# Side-chain replacements in a nanobody against a Treponema protein

The target was a polymerase beta nucleotidyltransferase domain-containing protein from Treponema.

Target sequence: MMAFGLTLKQEKIINEIFSKYSQIKKVVVYGSRAKGNFQEGSDIDLTIIEEEIPSSVLLELVNDFDDSLLPIKVDISIFSKLTNQDLIDHIKRVGQVFYQK

Starting nanobody, numbered sequentially: EVQLVESGGGVVQPGGSLRLSCAASGFTLSLYIMYWYRQAAGIERELIAAIYRAGKTEYVDSVKGRFTISRDNSENTMYLQMNSLRAEDTGLYYCAKQTPIDVKAIGELIWGQGTLVTVSS

Co-folded model of the target and the binder:
């Protein structure tokens, strides 16, 4: 739906990676790409909404993104494990659905 | 209470122009991504344009170059300028707001009542 400044190819790569993991059902984008003040090379900041994501799945995700041909950095977190209150509040305020299974 | 009130719809000829307004109350419009959707008869609502908090805009291909989304933060109002209108642009036009207090509710929208645009050939 919204592109958040990504090309169709970049969107497809990221969505295909998430689709490999049945535990991941909803991923939220925040930061500059959700606010609309991004540059072409900006990182994409993503957080997984599901609380019970095994650490092994997160490590596999990071490796999948690192192995991909994406020209931008993908910053992945699990929302329930975030401890910075300003970041948590930012996500609640500006977060947008990026991926929904 | 959060309210969105669309206005400016009407009947126009193909090639004509209309400007839709979305007056927001109960929240500050510029703090949120705002959307325009449209609904043709018998079809689900479709996103046609969005304006980010920082002012960047996005459009679906079918309206690119013809429609312009904008906002006036002092009036707490969003606009959709529609030029070069076509018969297929006929439908109900809604503005919408995403406002999750809970991250599980991200993606849920609050809607206005809609304003009807008819492009008669």
């Amino acid at each position: 739906m919204m592109a958040f400044g990504l090309t169709l190819k970049q969107e497809k790569i990221i969505n295909e990676i998430f689709s490999k993991y049945s535990q991941i059902k909803k991923v939220v984008v925040y930061g500059s790409r959700a606010k609309g003040n991004f540059q072409e090379g900006s990182d994409i900041d993503l957080t997984i909404i599901e609380e019970e994501i095994p650490s092994s799945v997160l490590l596999e995700l990071v490796n999948d993104f690192d192995d991909s041909l994406l020209p931008i950095k993908v910053d992945i977190s699990i929302f329930s494990k975030l401890t910075n209150q300003d970041l948590i509040d930012h996500i609640k305020r500006v977060g947008q659905v990026f991926y929904q299974k | 209470e959060v309210q969105l009130v669309e206005s400016g719809g009407g009947v126009v000829q193909p090639g004509g122009s209309l400007r839709l307004s979305c007056a927001a109350s109960g929240f500050t419009l510029s703090l949120y991504i705002m959307y325009w959707y449209r609904q043709a008869a018998g079809i689900e609502r479709e996103l046609i344009a969005a304006i980010y908090r920082a002012g960047k805009t996005e459009y679906v291909d079918s309206v690119k170059g013809r429609f312009t989304i904008s906002r006036d933060n002092s009036e707490n109002t969003m606009y959709l300028q529609m030029n070069s209108l076509r018969a297929e642009d006929t439908g109900l036009y809604y503005c919408a707001k995403q406002t999750p207090i809970d991250v599980k509710a991200i993606g849920e929208l609050i809607w206005g009542q809609g304003t009807l645009v008819t492009v008669s050939s």

All structures were predicted, and every binding outcome was inferred from them rather than measured.

## The CDR3 loop

In the first trial, Gly107→Asp had a strongly unfavorable predicted effect on binding relative to the template, the best design so far, which was initially the starting nanobody. The glycine had only grazed target Val97, and the variant could not be placed reliably. A charged side chain may have been hard to accommodate there, or the loop may have needed glycine's backbone freedom.

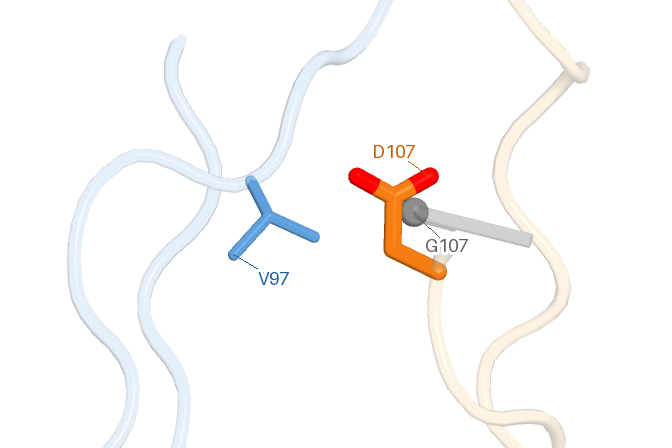
Gly107→Asp beside target Val97, with the old side chain gray, the new one orange and target residues blue. Here and below, any dashes link polar atoms that lie close in one sampled model; only those that persist from model to model count as bonds in the text.

Following Val103→Ile, the nanobody was predicted to bind less tightly. Valine had rested against target Ile49, Phe79 and Lys92, whereas isoleucine gave no dependable model of the complex. The extra carbon may have fitted this largely nonpolar patch poorly.

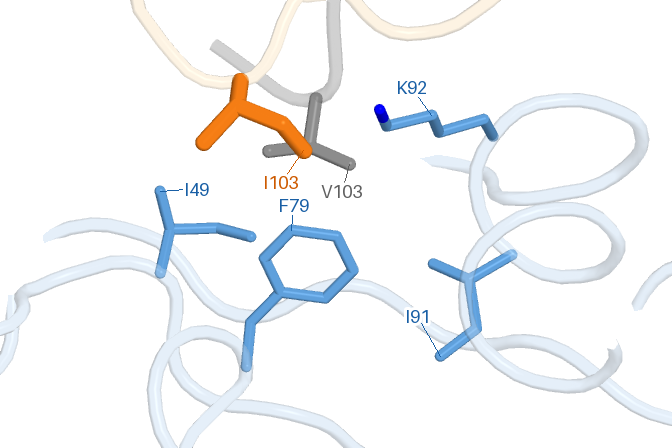
Val103→Ile with target Ile49, Phe79, Ile91 and Lys92.

Pro100→Ile made computed binding much worse. Proline had made only marginal contact with target Lys92, yet its replacement left the binding mode uncertain. Because its ring restricts the backbone, it probably served to shape CDR3.

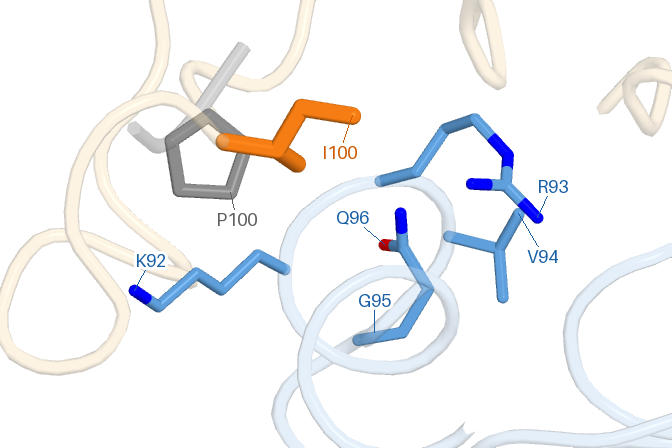
Pro100→Ile beside the target segment from Lys92 to Gln96.

The predicted effect of Pro100→Glu was strongly unfavorable. Glutamate could in principle have paired with target Lys92, but no credible complex emerged, again suggesting a structural role for proline.

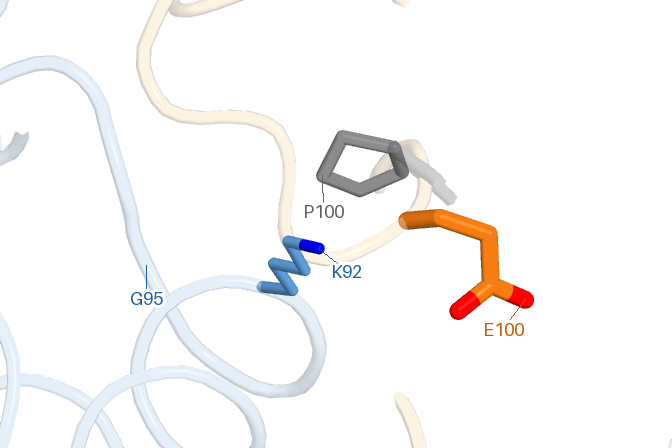
Pro100→Glu laid onto the template's pose, with target Lys92 and Gly95.

## The CDR1 and CDR2 surface

Following Arg53→Glu, the nanobody was expected to bind more tightly, and the variant became the template. Arginine had touched target Val94 but placed a positive charge near target Arg93. Glutamate kept the backbone hydrogen bond to target Lys35, packed against that residue and formed a salt bridge with Arg93. Binder Leu31 and Tyr32 also engaged Arg93, although some packing on target Ala3 and Lys92 was lost. Relief of charge repulsion plausibly contributed to the gain.

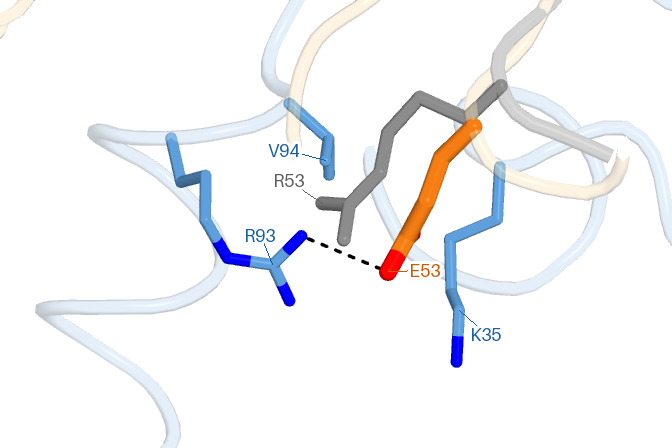
Arg53→Glu with target Lys35, Arg93 and Val94.

Tyr35→Val + Lys56→Ile made modelled binding much worse. Binder Tyr35 had contacted target Met2 and hydrogen-bonded to target Gln96, while binder Lys56 had lain against target Gly36 and Phe38. The variant had no reliable placement, and the two replacements' effects could not be separated.

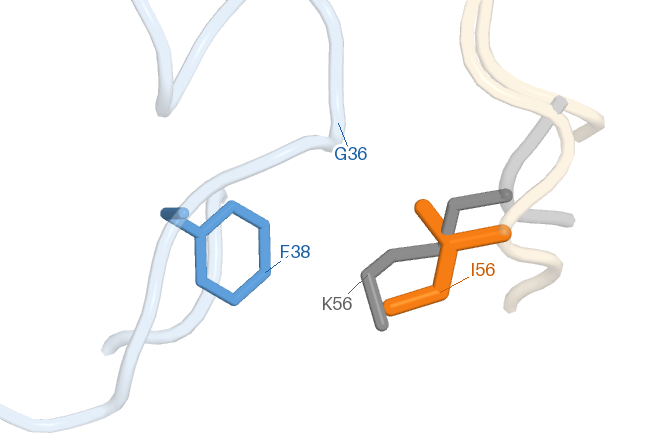
Lys56→Ile with target Gly36 and Phe38.

For Glu58→Asp, the computed effect was strongly unfavorable. Glutamate had packed against target Met2 and hydrogen-bonded to the backbone of target Ala3, while aspartate yielded no convincing complex. Since the charge was unchanged, the reach of one extra methylene probably mattered.

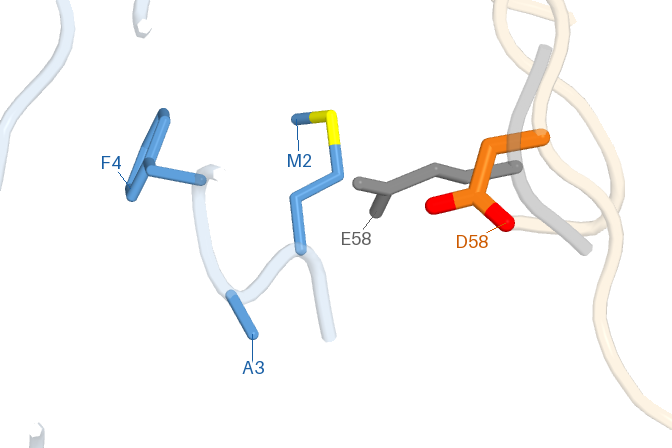
Glu58→Asp with target Met2, Ala3 and Phe4.

After Ile33→Thr, the nanobody was predicted to bind more tightly, and the replacement was carried forward. Threonine preserved isoleucine's contacts with target Met2 and Gln96 and added a hydrogen bond to Gln96. A branched side chain bearing both a methyl and a hydroxyl appeared to suit a site between a nonpolar residue and an amide.

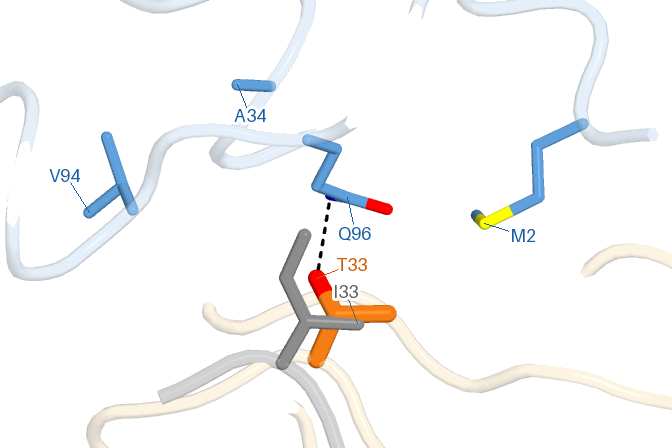
Ile33→Thr with target Met2, Ala34, Val94 and Gln96.

Tyr52→Trp made predicted binding much worse. Tyrosine had nestled among target Met2, Phe4, Ala34, Lys35 and Gly36, hydrogen-bonding to the Phe4 backbone. The variant could not be positioned with confidence, perhaps because the larger indole could reproduce neither the fit nor the bond.

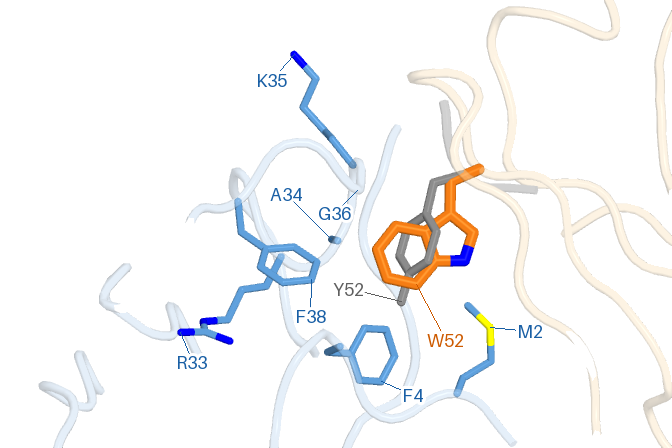
Tyr52→Trp with target Met2, Phe4, Arg33 to Gly36, and Phe38.

## Packing around CDR2 and CDR3

The predicted effect of Glu53→Ile + Ile106→Val was favorable, and both replacements entered the template. Binder Ile53 gave up the salt bridge, retained its contacts with target Lys35 and added packing on target Val94. Binder Val106 kept a backbone hydrogen bond to target Lys26, while its packing moved from target Val28, Gly95 and Gln96 to Lys26 and Ile49.

Nearby, binder Ile101 gained contacts with target Val28 and Lys92, including a backbone hydrogen bond to the latter, and binder Lys104 lost its bond to target Lys26. The smaller valine may have let Ile101 settle against the target, but neither replacement was tested alone.

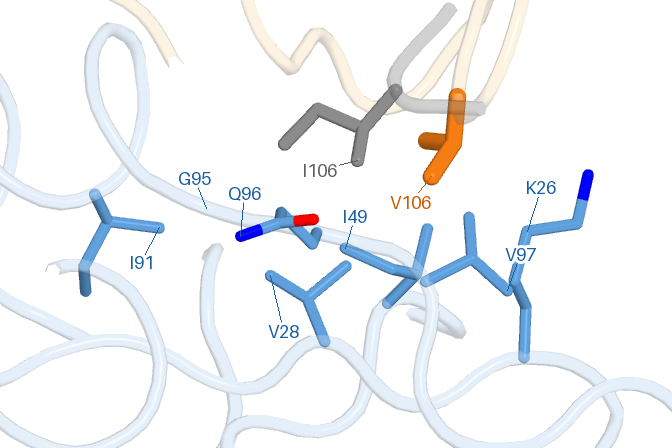
Ile106→Val with target residues including Lys26, Val28, Ile49, Gly95 and Gln96.

Following Ala50→Phe + Val103→Phe, the nanobody was expected to bind far less tightly. Binder Phe50 still touched target Met2, and binder Phe103 reached target Ser80 as well as Phe79. However, binder Thr33, Tyr52 and Glu58 lost interactions with target Met2, Phe4 and Ala3, respectively. Added bulk at either position may have disturbed the fit around the target's N-terminus.

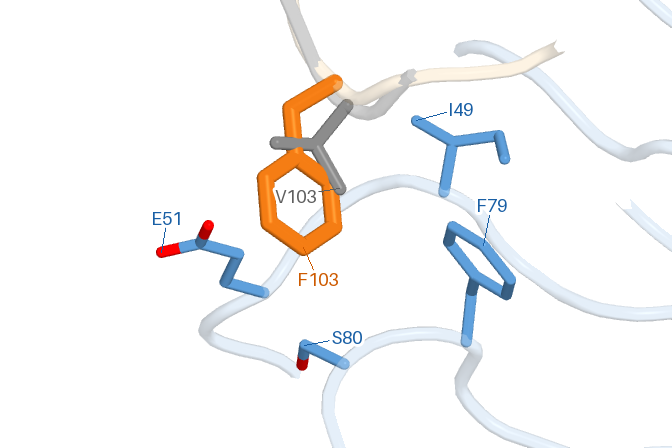
Val103→Phe with target Ile49, Glu51, Phe79 and Ser80.

Ile101→Tyr made computed binding much worse. Isoleucine had sat among target Val28, Phe79, Ile91, Lys92 and Gly95, whereas tyrosine merely brushed Lys92 and lost the backbone hydrogen bond to it. Binder Val106 shifted back toward target Val28 and Gln96. The aromatic ring was probably too large for this hydrophobic site.

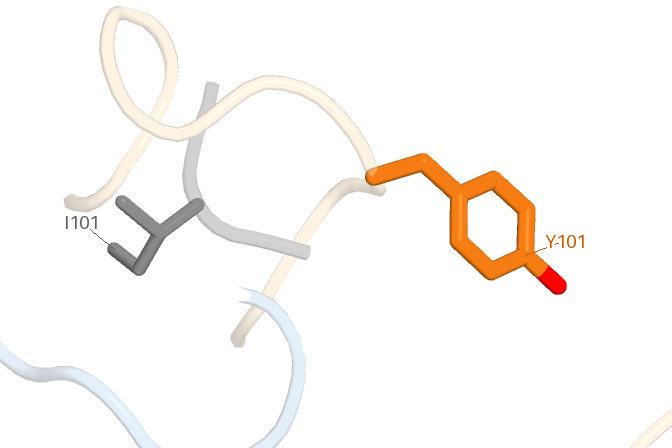
Ile101→Tyr with the template laid onto the new pose and no target residue close enough to be drawn.

The modelled effect of Tyr52→Leu was unfavorable. Leucine retained contact with target Lys35 and Gly36 but lost Met2, Phe4 and Ala34, together with the hydrogen bond. Binder Thr33, Lys56 and Glu58 also lost interactions, suggesting that tyrosine helped to organize its neighbors.

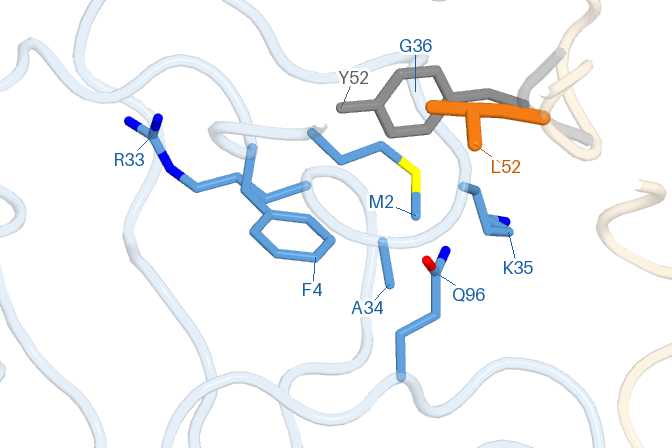
Tyr52→Leu with target Met2, Phe4, Arg33 to Gly36, and Gln96.

With Lys56→Gly + Ile101→Asp, the nanobody was predicted to bind far less tightly, and no trustworthy complex was obtained. The first replacement removed a side chain lying against target Phe38, and the second put a carboxylate where isoleucine had met nonpolar target residues. Either could have been costly.

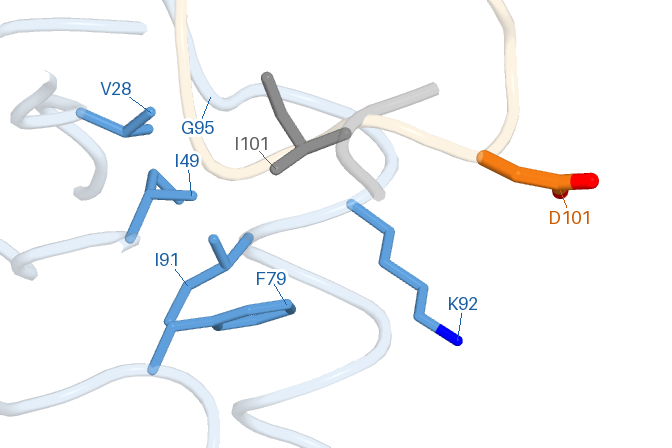
Ile101→Asp laid onto the template's pose, with target Val28, Ile49, Phe79, Ile91, Lys92 and Gly95.

## Contacts along the target backbone

Tyr52→Phe made predicted binding much worse. Phenylalanine touched the same target residues as tyrosine but could not hydrogen-bond to the backbone of target Phe4. Binder Glu58 acquired a bond to that backbone, while binder Leu31 and Tyr32 disengaged from target Arg93. The hydroxyl therefore appeared important, although the contacts did not clearly explain why phenylalanine fared worse than leucine.

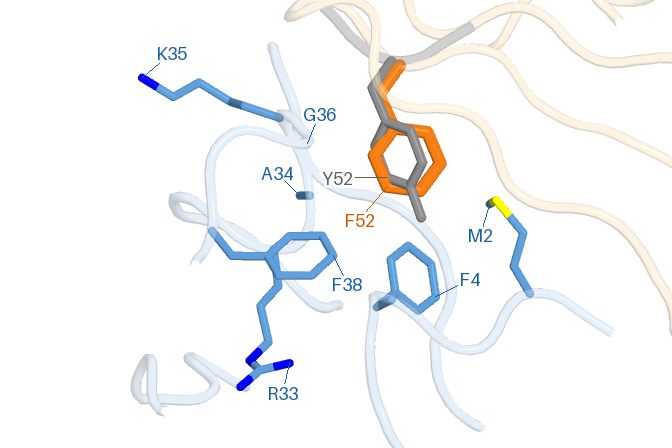
Tyr52→Phe with target Met2, Phe4, Arg33 to Gly36, and Phe38.

For Gln98→Leu, the computed effect was strongly unfavorable. Glutamine had hydrogen-bonded to the backbone of target Gly95, whereas leucine simply lay against target Gln96. Nonpolar contact apparently could not substitute for the amide's directional bond.

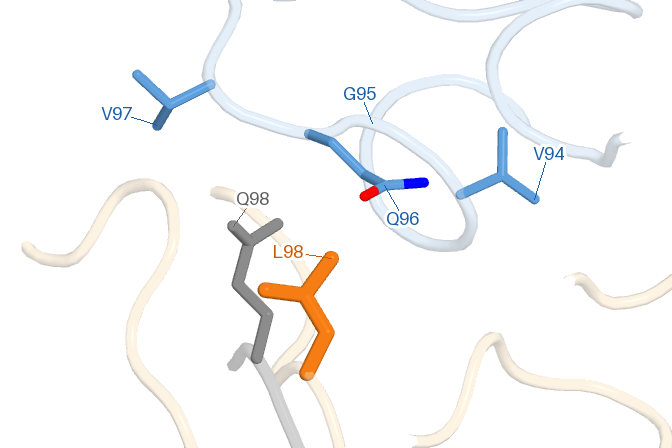
Gln98→Leu with target Val94, Gly95, Gln96 and Val97.

Following Pro100→Glu, now made on the updated template, the nanobody was expected to bind far less tightly. Like proline, glutamate scarcely reached target Lys92, but the nanobody shifted and its Tyr52 lost packing on target Phe4. This was consistent with proline supporting the interface indirectly through loop shape.

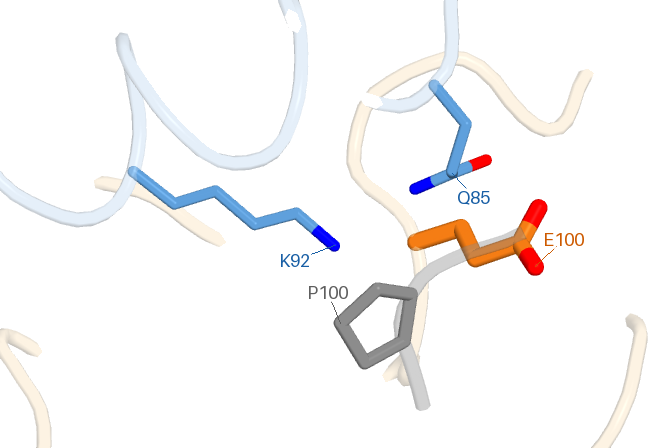
Pro100→Glu with the template laid onto the new pose, showing target Gln85 and Lys92.

Ala54→Tyr + Glu58→Tyr made modelled binding worse. Binder Tyr54 kept the backbone hydrogen bond to target Lys35 and the contact with Asn37, but packed against Lys35 instead of Gly36. Binder Tyr58 bonded to the backbone of target Met1 instead of Ala3, and binder Tyr52 lost packing on target Phe4. The new interactions seemed not to repay those lost, though neither replacement could be singled out.

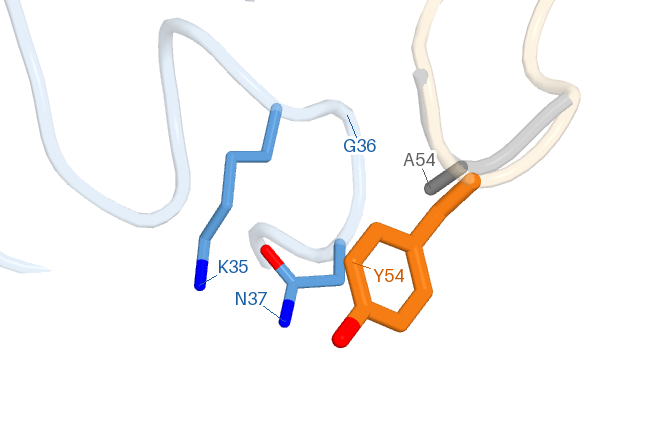
Ala54→Tyr with target Lys35, Gly36 and Asn37.

The predicted effect of Glu58→Leu + Ile101→Val was strongly unfavorable, and the binding mode was unresolved. Leucine could not supply glutamate's hydrogen bond to target Ala3, and valine offered less bulk to the site around target Val28, Phe79 and Ile91. Their individual shares of the loss remained unknown.

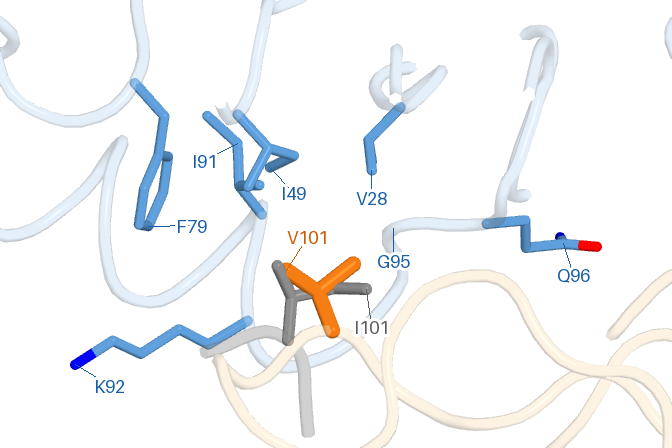
Ile101→Val with target residues including Val28, Phe79, Ile91, Lys92 and Gly95.

## The interface as a whole

The best design carried Ile33→Thr + Arg53→Ile + Ile106→Val and was predicted to bind far better than the starting nanobody, with a confidently modelled interface.

Final sequence: EVQLVESGGGVVQPGGSLRLSCAASGFTLSLYTMYWYRQAAGIERELIAAIYIAGKTEYVDSVKGRFTISRDNSENTMYLQMNSLRAEDTGLYYCAKQTPIDVKAVGELIWGQGTLVTVSS

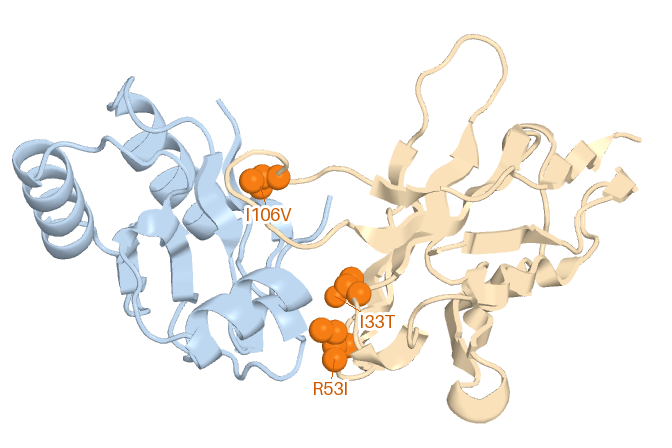
The final complex, with the target pale blue, the binder pale orange and side chains that differ from the start as orange spheres.

The predictions favored a binder that held two regions of the target. Around the target's N-terminus and its segment from Ala34 to Phe38, they favored binder Tyr52 with its hydroxyl and Glu58 with its full length, both bonded to the target backbone. At binder position 53, near target Arg93, designs with glutamate or isoleucine outranked those with arginine, and a salt bridge was not required.

At the hydrophobic surface around target Val28, Ile49, Phe79 and Ile91, the predictions favored the aliphatic combination of binder Ile101, Val103 and Val106, in a loop retaining Pro100 and Gly107. Between the two regions, they favored polar partners for target Gly95 and Gln96, supplied by binder Gln98, Thr33 and Tyr35, although the last was never varied alone. They argued against added bulk at binder positions 52, 101 and 103, and against even conservative replacements that removed a hydrogen bond to the target backbone.